Designing a nanobody against a PTS EIIB type-1 domain-containing protein

The target is a PTS EIIB type-1 domain-containing protein: MASKAEKIVAGLGGLDNIEEVEGCITRLRTEVHDASLVDEAALKAAGAHGVVKMGTAIQVVIGTDADPIAAEIEDMM

The starting nanobody, numbered sequentially along its chain: QVQLVESGGGMVQPGGSLRLSCAASGFIFSLWSMSWVRRAPGKGPEWVSTIYPIGGKTDYADSVKGRFTISRDNAKNTLYLQMNSLKPEDTALYYCAKREYPGGEPAYYWGQGTQVTVSS

Predicted starting complex, target first:
């Protein structure tokens, strides 16, 4: 079964699409290679409350588990 | 140790069909985009198709749209290419490819390939 971190990675377009990820309180702050691969509906299904796209900078509002999720994603990379 | 092993190639007549398979290991297959790339005799590599980890999103080169279908089975770590309505110009060595960004620049890792020959 896919974890919350894995579902978020898939919604960001896969591990190959993620350049950088860090946690910031309730947000994942990410940089991706191709923003068109970011699937907001999939991110919301994974537990995101919102997604903010500014070019290739993608913020995923997930709640207070942002830091542990960022750490899980970094371990996959 | 990333490994990609292609299979399913062969010789077919024009209009025929083949299904290529690629067994993948050594990385988190389900979270990675996968591609097919081919190399015709005397030519450089040509991108054929990509399948992304989310929503079954796919992309195809114009030369194969409507004839080829890329798919994946994440439970089996296997990538597929269904090739229909094959033409002599589809003759090539077909590679399963994994895209990476070493140093921020795209590069492919690929296997040994499987030969497809369409004889007219």
């Amino acid at each position: 079964m896919a974890s919350k971190a894995e579902k978020i990675v898939a919604g960001l377009g896969g591990l190959d699409n993620i350049e950088e990820v860090e946690g910031c309180i309730t947000r994942l702050r990410t940089e991706v290679h191709d923003a068109s691969l970011v699937d907001e509906a999939a991110l919301k299904a994974a537990g995101a409350h919102g997604v903010v796209k500014m070019g290739t900078a993608i913020q995923v509002v997930i709640g207070t588990d942002a830091d542990p999720i960022a750490a899980e994603i970094e371990d996959m990379m | 140790q990333v490994q990609l092993v292609e299979s399913g190639g062969g010789m077919v007549q024009p209009g025929g069909s083949l299904r290529l398979s690629c067994a993948a290991s050594g990385f988190i297959f389900s979270l990675w985009s996968m591609s097919w790339v081919r190399r015709a005799p005397g030519k450089g590599p040509e991108w054929v198709s990509t399948i992304y980890p989310i929503g079954g999103k796919t992309d195809y080169a114009d030369s194969v749209k409507g004839r080829f279908t890329i798919s994946r089975d994440n439970a089996k770590n296997t990538l597929y290419l269904q090739m229909n309505s094959l033409k002599p110009e589809d003759t090539a060595l077909y590679y399963c490819a994994k895209r990476e960004y070493p140093g921020g620049e795209p590069a492919y890792y690929w296997g040994q390939g499987t030969q497809v020959t369409v004889s007219s």

All structures and binding outcomes here are computer predictions, not measurements.

Q: What happens when the binder takes I to L at position 54, in CDR2, and Y to F at position 101, in CDR3?

A: The design ranks worse than the starting nanobody, which remains the template for further replacements. Originally, I54 rests against target A10 and A42, and Y101 against target D16 and H33. The new design has no reliable pose, so the cost could lie in leucine's different branching, the missing tyrosine hydroxyl, or both.

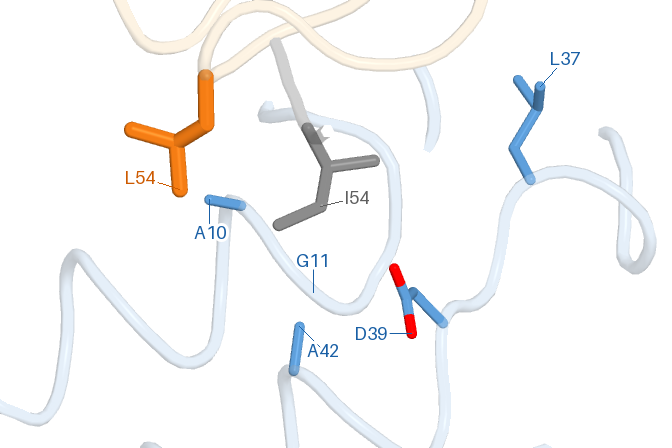
I to L at position 54, overlaid on the template's pose near target A10 and A42, with the old side chain gray, the new one orange and target residues blue. Each close-up shows one of several predicted models, with close polar atoms joined by dashes; the discussion ignores those that don't recur across predictions.

Q: How about S to G at position 33, in CDR1, with Y to R at position 101?

A: Predicted affinity falls sharply. The template's S33 hydrogen-bonds to target D16 through both backbone and side chain, and glycine has no side chain to offer. Arginine could in principle pair with that aspartate, but the pose is too uncertain to show what it does.

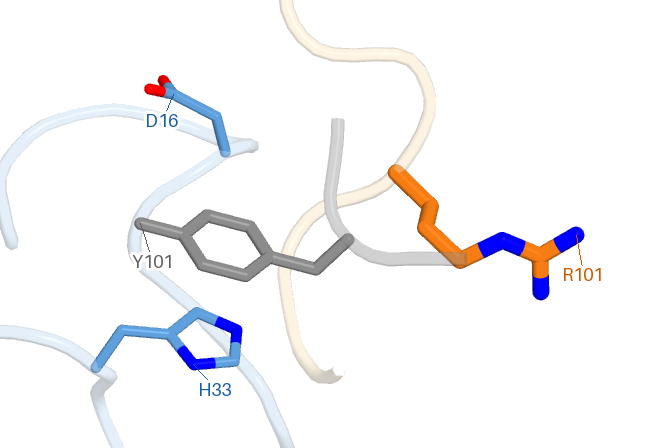
Y to R at position 101, overlaid on the template's pose beside target D16 and H33.

Q: What comes of L to M at position 31, in CDR1, and Y to L at position 101?

A: This pair is computed to be strongly unfavorable. Binder L31 nestles against target E6, V9 and L15 and shares a backbone hydrogen bond with that L15. A more flexible methionine may fit there less snugly, while position 101 loses its flat ring, though no dependable pose supports either explanation.

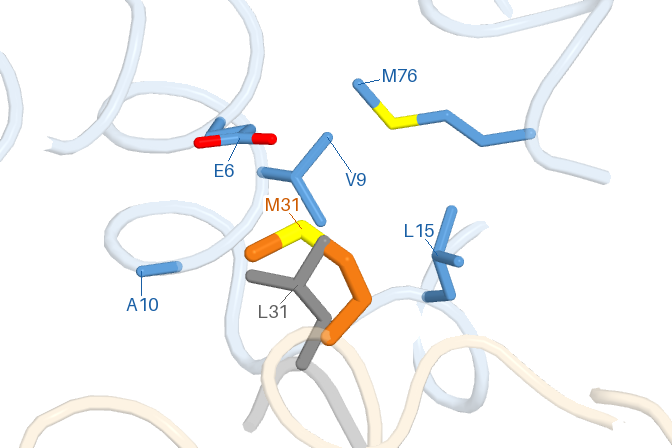
L to M at position 31, with target E6, V9 and L15.

Q: What if CDR2 takes Y to I at position 52 and P to T at position 53?

A: It ranks worse. In the template, Y52 leans on target L37 and P53 lies over target G13 and G14. Two adjacent beta-branched residues might reshape the loop, but the design cannot be placed with confidence, leaving its contacts unknown.

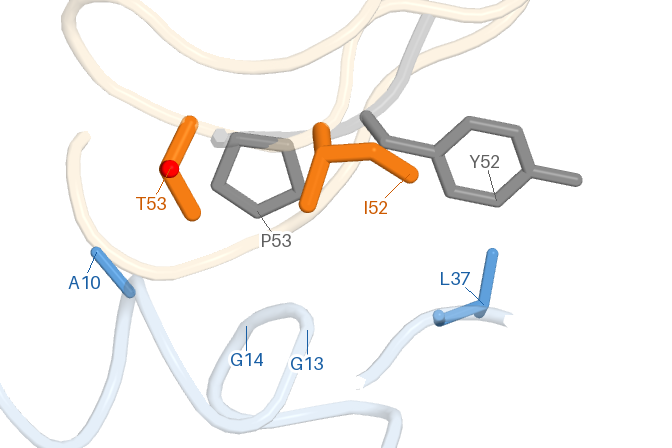
Y to I at position 52 and P to T at position 53, with target G13, G14 and L37.

Q: How does the binder fare with I to L at position 28, in CDR1, and P to V at position 53?

A: Predicted affinity rises, and this design becomes the template. L28 keeps isoleucine's hydrophobic contacts with target L15 and M76. V53 still covers target G13 and G14 and also reaches A10. A compact nonpolar side chain plausibly suits this patch of small residues, although either replacement could be responsible for the gain.

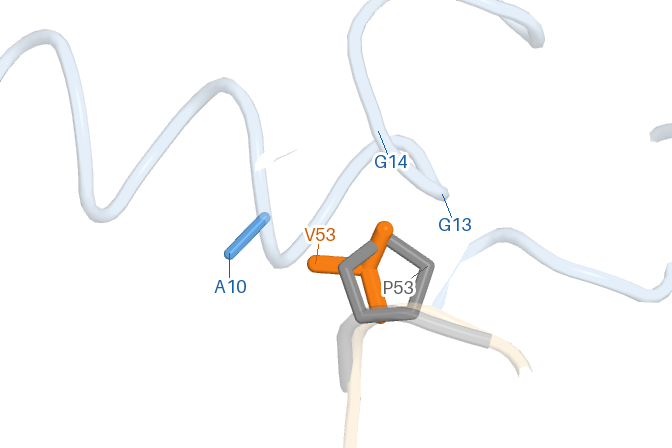
P to V at position 53, with target A10, G13 and G14.

Q: What about S to N at position 33 and P to L at position 106, in CDR3?

A: The design ranks better, and both replacements carry forward. N33 retains both hydrogen bonds to target D16, presses against that residue, and adds a hydrogen bond to the backbone of target G13. Meanwhile, binder L31 picks up contact with target E6, and V53 loses target G13. The longer amide side chain seems the likelier contributor, since neither residue at 106 touches the target consistently.

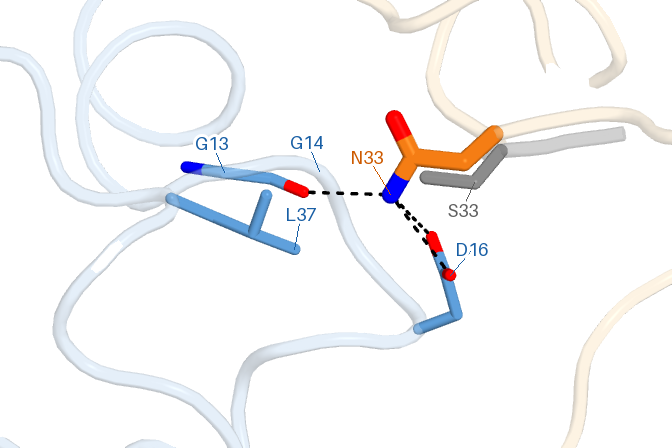
S to N at position 33, with target G13, G14 and D16.

Q: What follows from N to V at position 33 with I to L at position 54?

A: Predicted affinity falls steeply. V33 keeps the backbone hydrogen bond and packing with target D16, but its side chain cannot hydrogen-bond to D16 or G13. L54 touches target A10 and D39, just as I54 does in this template, so the missing polar bonds are the more probable cause. Added contacts of binder V53 with target G13 and binder K57 with target L37 do not compensate.

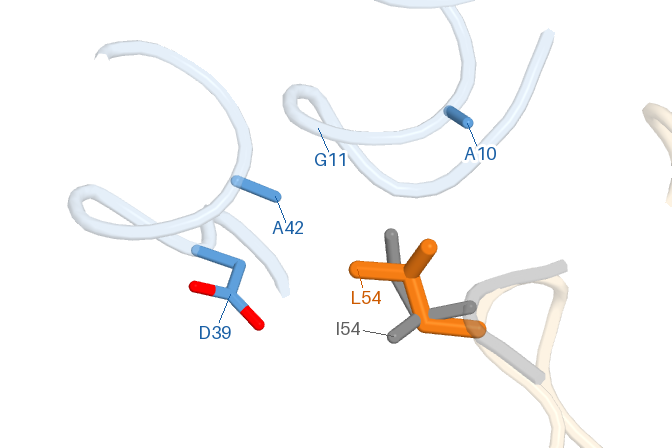
I to L at position 54, with target A10, D39 and A42.

Q: And L to I at position 31, together with Y to T at position 101?

A: The result ranks far worse, with no trustworthy pose. Isoleucine branches nearer the backbone, which might disturb the hydrogen bond between position 31 and target L15. Threonine is probably too short to span target D16 and H33 as tyrosine does. The two effects cannot be separated.

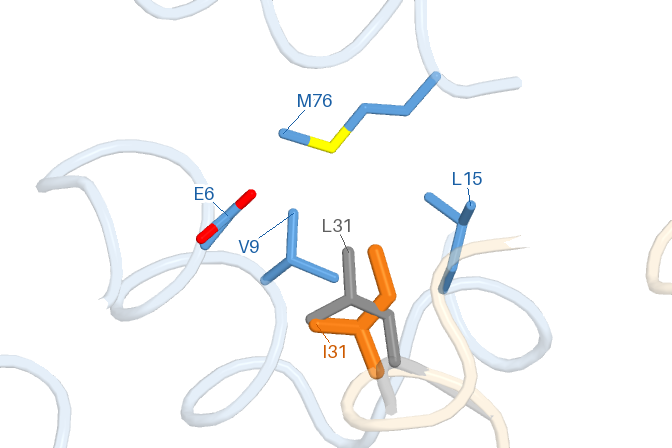
L to I at position 31, with target E6, V9 and L15.

Q: What is the effect of I to K at position 54 and R to I at position 99, in CDR3?

A: It is computed to be highly unfavorable. The template's R99 forms a salt bridge with target D16, which isoleucine cannot make. Lysine at 54 brings a charge to a site bordered by the target's acidic D39 but also its nonpolar A10. Either change could hurt, and the new binding geometry is unresolved.

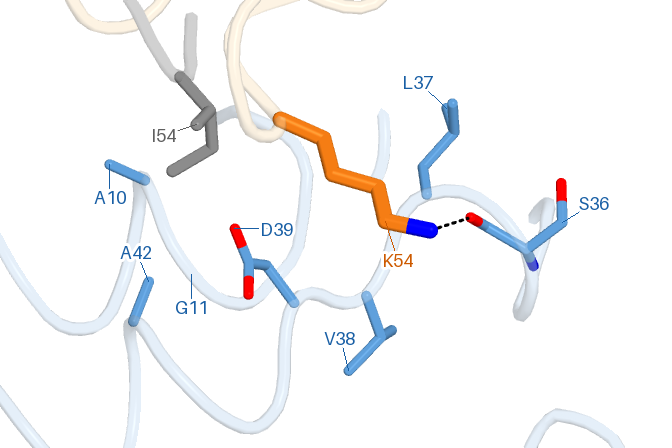
I to K at position 54, with target A10, D39 and A42.

Q: What if CDR2 takes I to L at position 54 and K to R at position 57?

A: This combination is computed to be favorable and becomes the template. The contacts do not explain why: L54 meets target A10 and D39 as before, and R57, like lysine, only grazes target S36 and L37. Leucine is evidently acceptable at 54 here, which suggests that its partner replacements, or the surrounding sequence, account for the earlier losses.

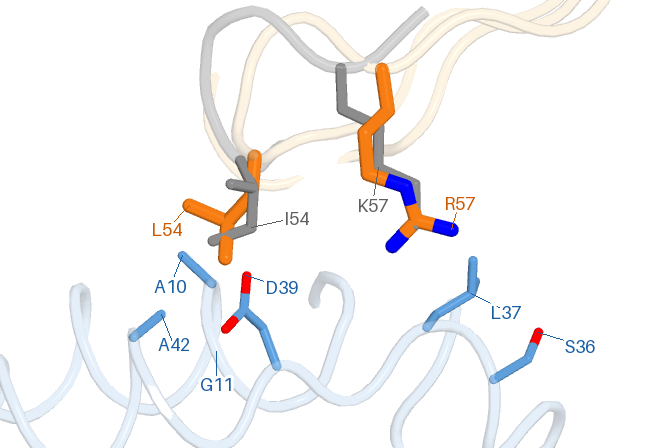
I to L at position 54 and K to R at position 57, with target A10, S36, L37 and D39.

Q: How about G to N at position 55, in CDR2, and R to K at position 99?

A: The design ranks about the same, so the template stays. N55 gains a hydrogen bond to target D39 where glycine has no lasting contact, and V53 regains target G13. However, K99 merely brushes target D16 in place of the salt bridge, and Y101 loses its contact with D16. The gains and losses may roughly cancel.

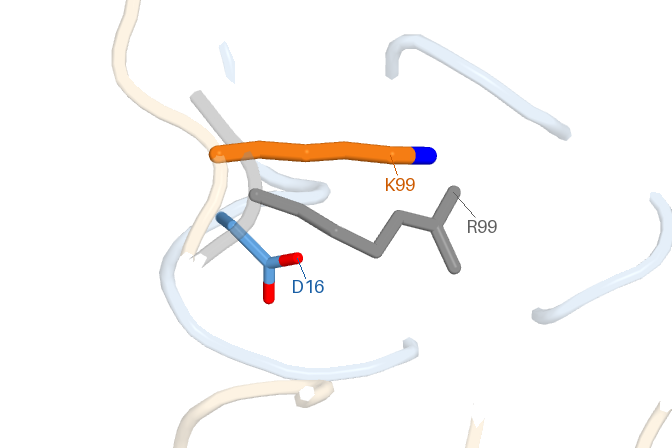
R to K at position 99, with target D16.

Q: What happens with W to Y at position 32, in CDR1, and Y to R at position 101?

A: Predicted affinity falls. Y32 keeps tryptophan's contacts with target L15 and D16, using a smaller ring. R101 leaves target D16 and H33, instead hydrogen-bonding to the backbone of target I18 and E19 and touching M77. These new bonds apparently do not repay the aromatic surface given up.

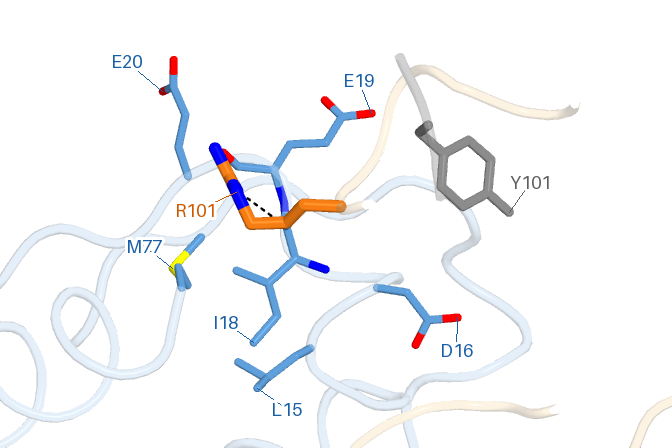
Y to R at position 101, with the template overlaid on the new pose near target D16, I18, E19 and M77.

Q: What does G to N at position 55 do alongside Y to R at position 101?

A: Together they rank far worse. N55 again bonds to target D39, while R101 keeps target H33 but loses D16. Binder L28 also loses target L15, and V53 gains target G13. Because N55 also appears in a design that holds level, suspicion falls mainly on the change at 101.

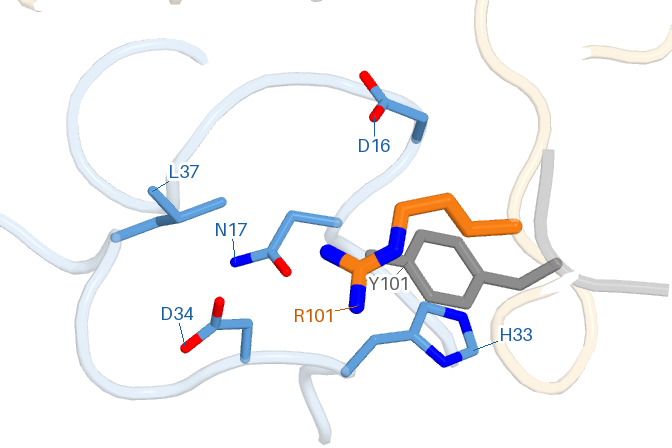
Y to R at position 101, with target D16, N17 and H33.

Q: And R to K at position 99 with Y to R at position 101?

A: The pair is computed to be unfavorable. K99 touches target D16 without a salt bridge, and R101 has no stable contact at all, although V53 gains target G13. Positive charge alone seems insufficient to engage the aspartate; side-chain shape probably matters too.

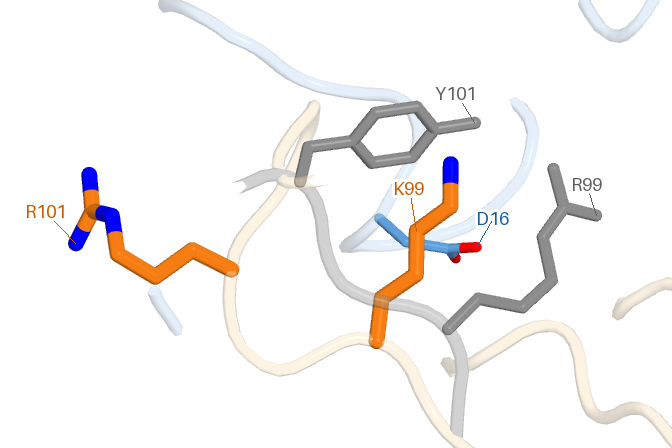
Y to R at position 101 and R to K at position 99, with the template overlaid on the new pose near target D16.

Q: How does CDR3 respond to Y to R at position 101 and Y to D at position 108?

A: The design ranks worse. R101 only skims target D16 and H33, while neighboring binder P102 comes to rest on H33. Neither residue at 108 holds a target contact, so any effect there is presumably indirect. Looser packing at 101 is the more visible loss.

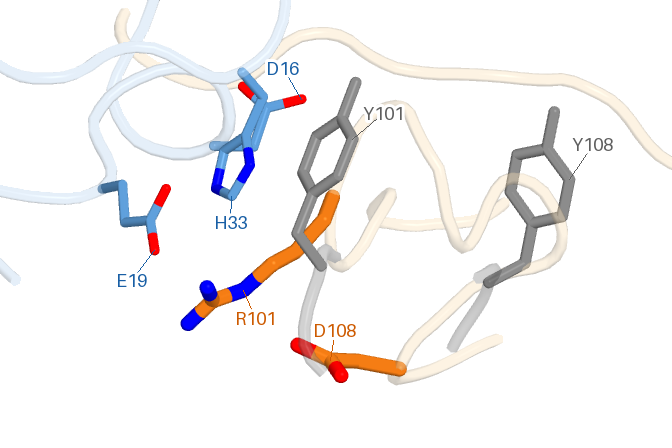
Y to R at position 101 and Y to D at position 108, with target D16, E19 and H33.

Q: What about Y to R at position 101 with P to T at position 102?

A: Predicted affinity falls. R101 retains only target H33, and T102, like proline, makes no persistent contact. Binder V53 and R99 add packing against target G13 and D16 respectively, while L28 loses target L15. Removing the tyrosine ring may again be costly, and removing proline could loosen CDR3.

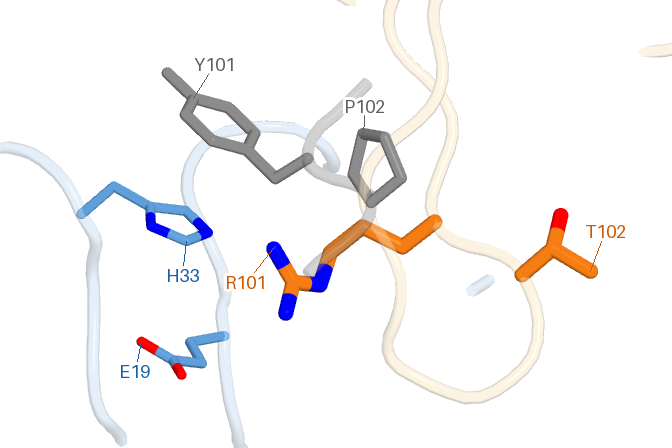
Y to R at position 101 and P to T at position 102, with the template overlaid on the new pose near target E19 and H33.

Q: What comes of W to Y at position 32 with Y to D at position 108?

A: This design ranks worse, for reasons the contacts leave unclear. Y32 still meets target L15 and D16, position 108 still has no regular target partner, and V53 gains target G13. Tryptophan's broader ring may cover the site better, or Y108 may help support CDR3.

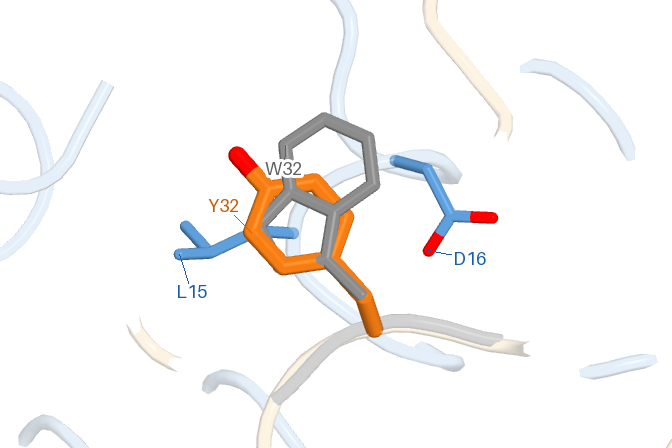
W to Y at position 32, with target L15 and D16.

Q: How does the binder fare with L to F at position 31 and Y to E at position 101?

A: There is a large fall in predicted affinity. F31 preserves leucine's contacts and backbone hydrogen bond and also reaches target M76, while V53 gains target G13. E101, however, hardly meets target D16 and H33. Lost packing and repulsion between glutamate and D16 are plausible causes, though a cost from the bulkier F31 cannot be excluded.

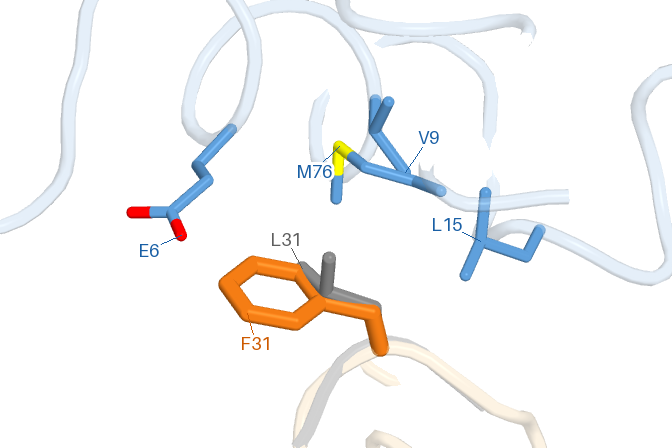
L to F at position 31, with target E6, V9, L15 and M76.

The best design overall is the template left standing: QVQLVESGGGMVQPGGSLRLSCAASGFLFSLWNMSWVRRAPGKGPEWVSTIYVLGGRTDYADSVKGRFTISRDNAKNTLYLQMNSLKPEDTALYYCAKREYPGGELAYYWGQGTQVTVSS

It ranks far better than the start and has a confidently predicted interface. It carries I to L at position 28, S to N at position 33, P to V at position 53, I to L at position 54, K to R at position 57 and P to L at position 106.

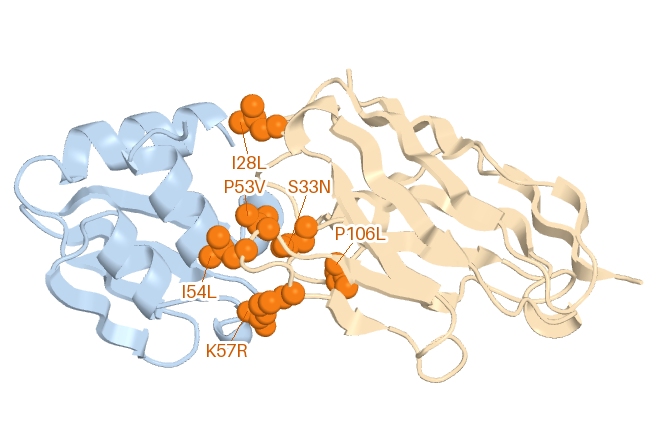
The whole final complex, with the target pale blue, the binder pale orange and side chains that differ from the start as orange spheres.

The predictions favor a binder that surrounds target D16: asparagine at 33 for hydrogen bonds to it and to the target's G13 backbone, arginine at 99 for a salt bridge, and W32 and Y101 for aromatic packing, the latter extending to target H33. Around this polar center they favor largely nonpolar side chains. Binder L28 and L31 cover the target's V9, L15 and M76, Y52 meets target L37, and V53 and L54 sit around target A10. R57 and L106 accompany improvements but have no clear role at the interface.

The predictions disfavor designs that remove side-chain hydrogen bonding at 33 or the charge at 99, and every design that replaces L31, W32 or Y101 ranks lower, even when it gains contacts elsewhere. Arginine at 101 is repeatedly among the losing replacements despite the nearby aspartate. Because all replacements come in pairs, these preferences are inferences, best supported for keeping tyrosine at 101 and a hydrogen-bonding side chain at 33.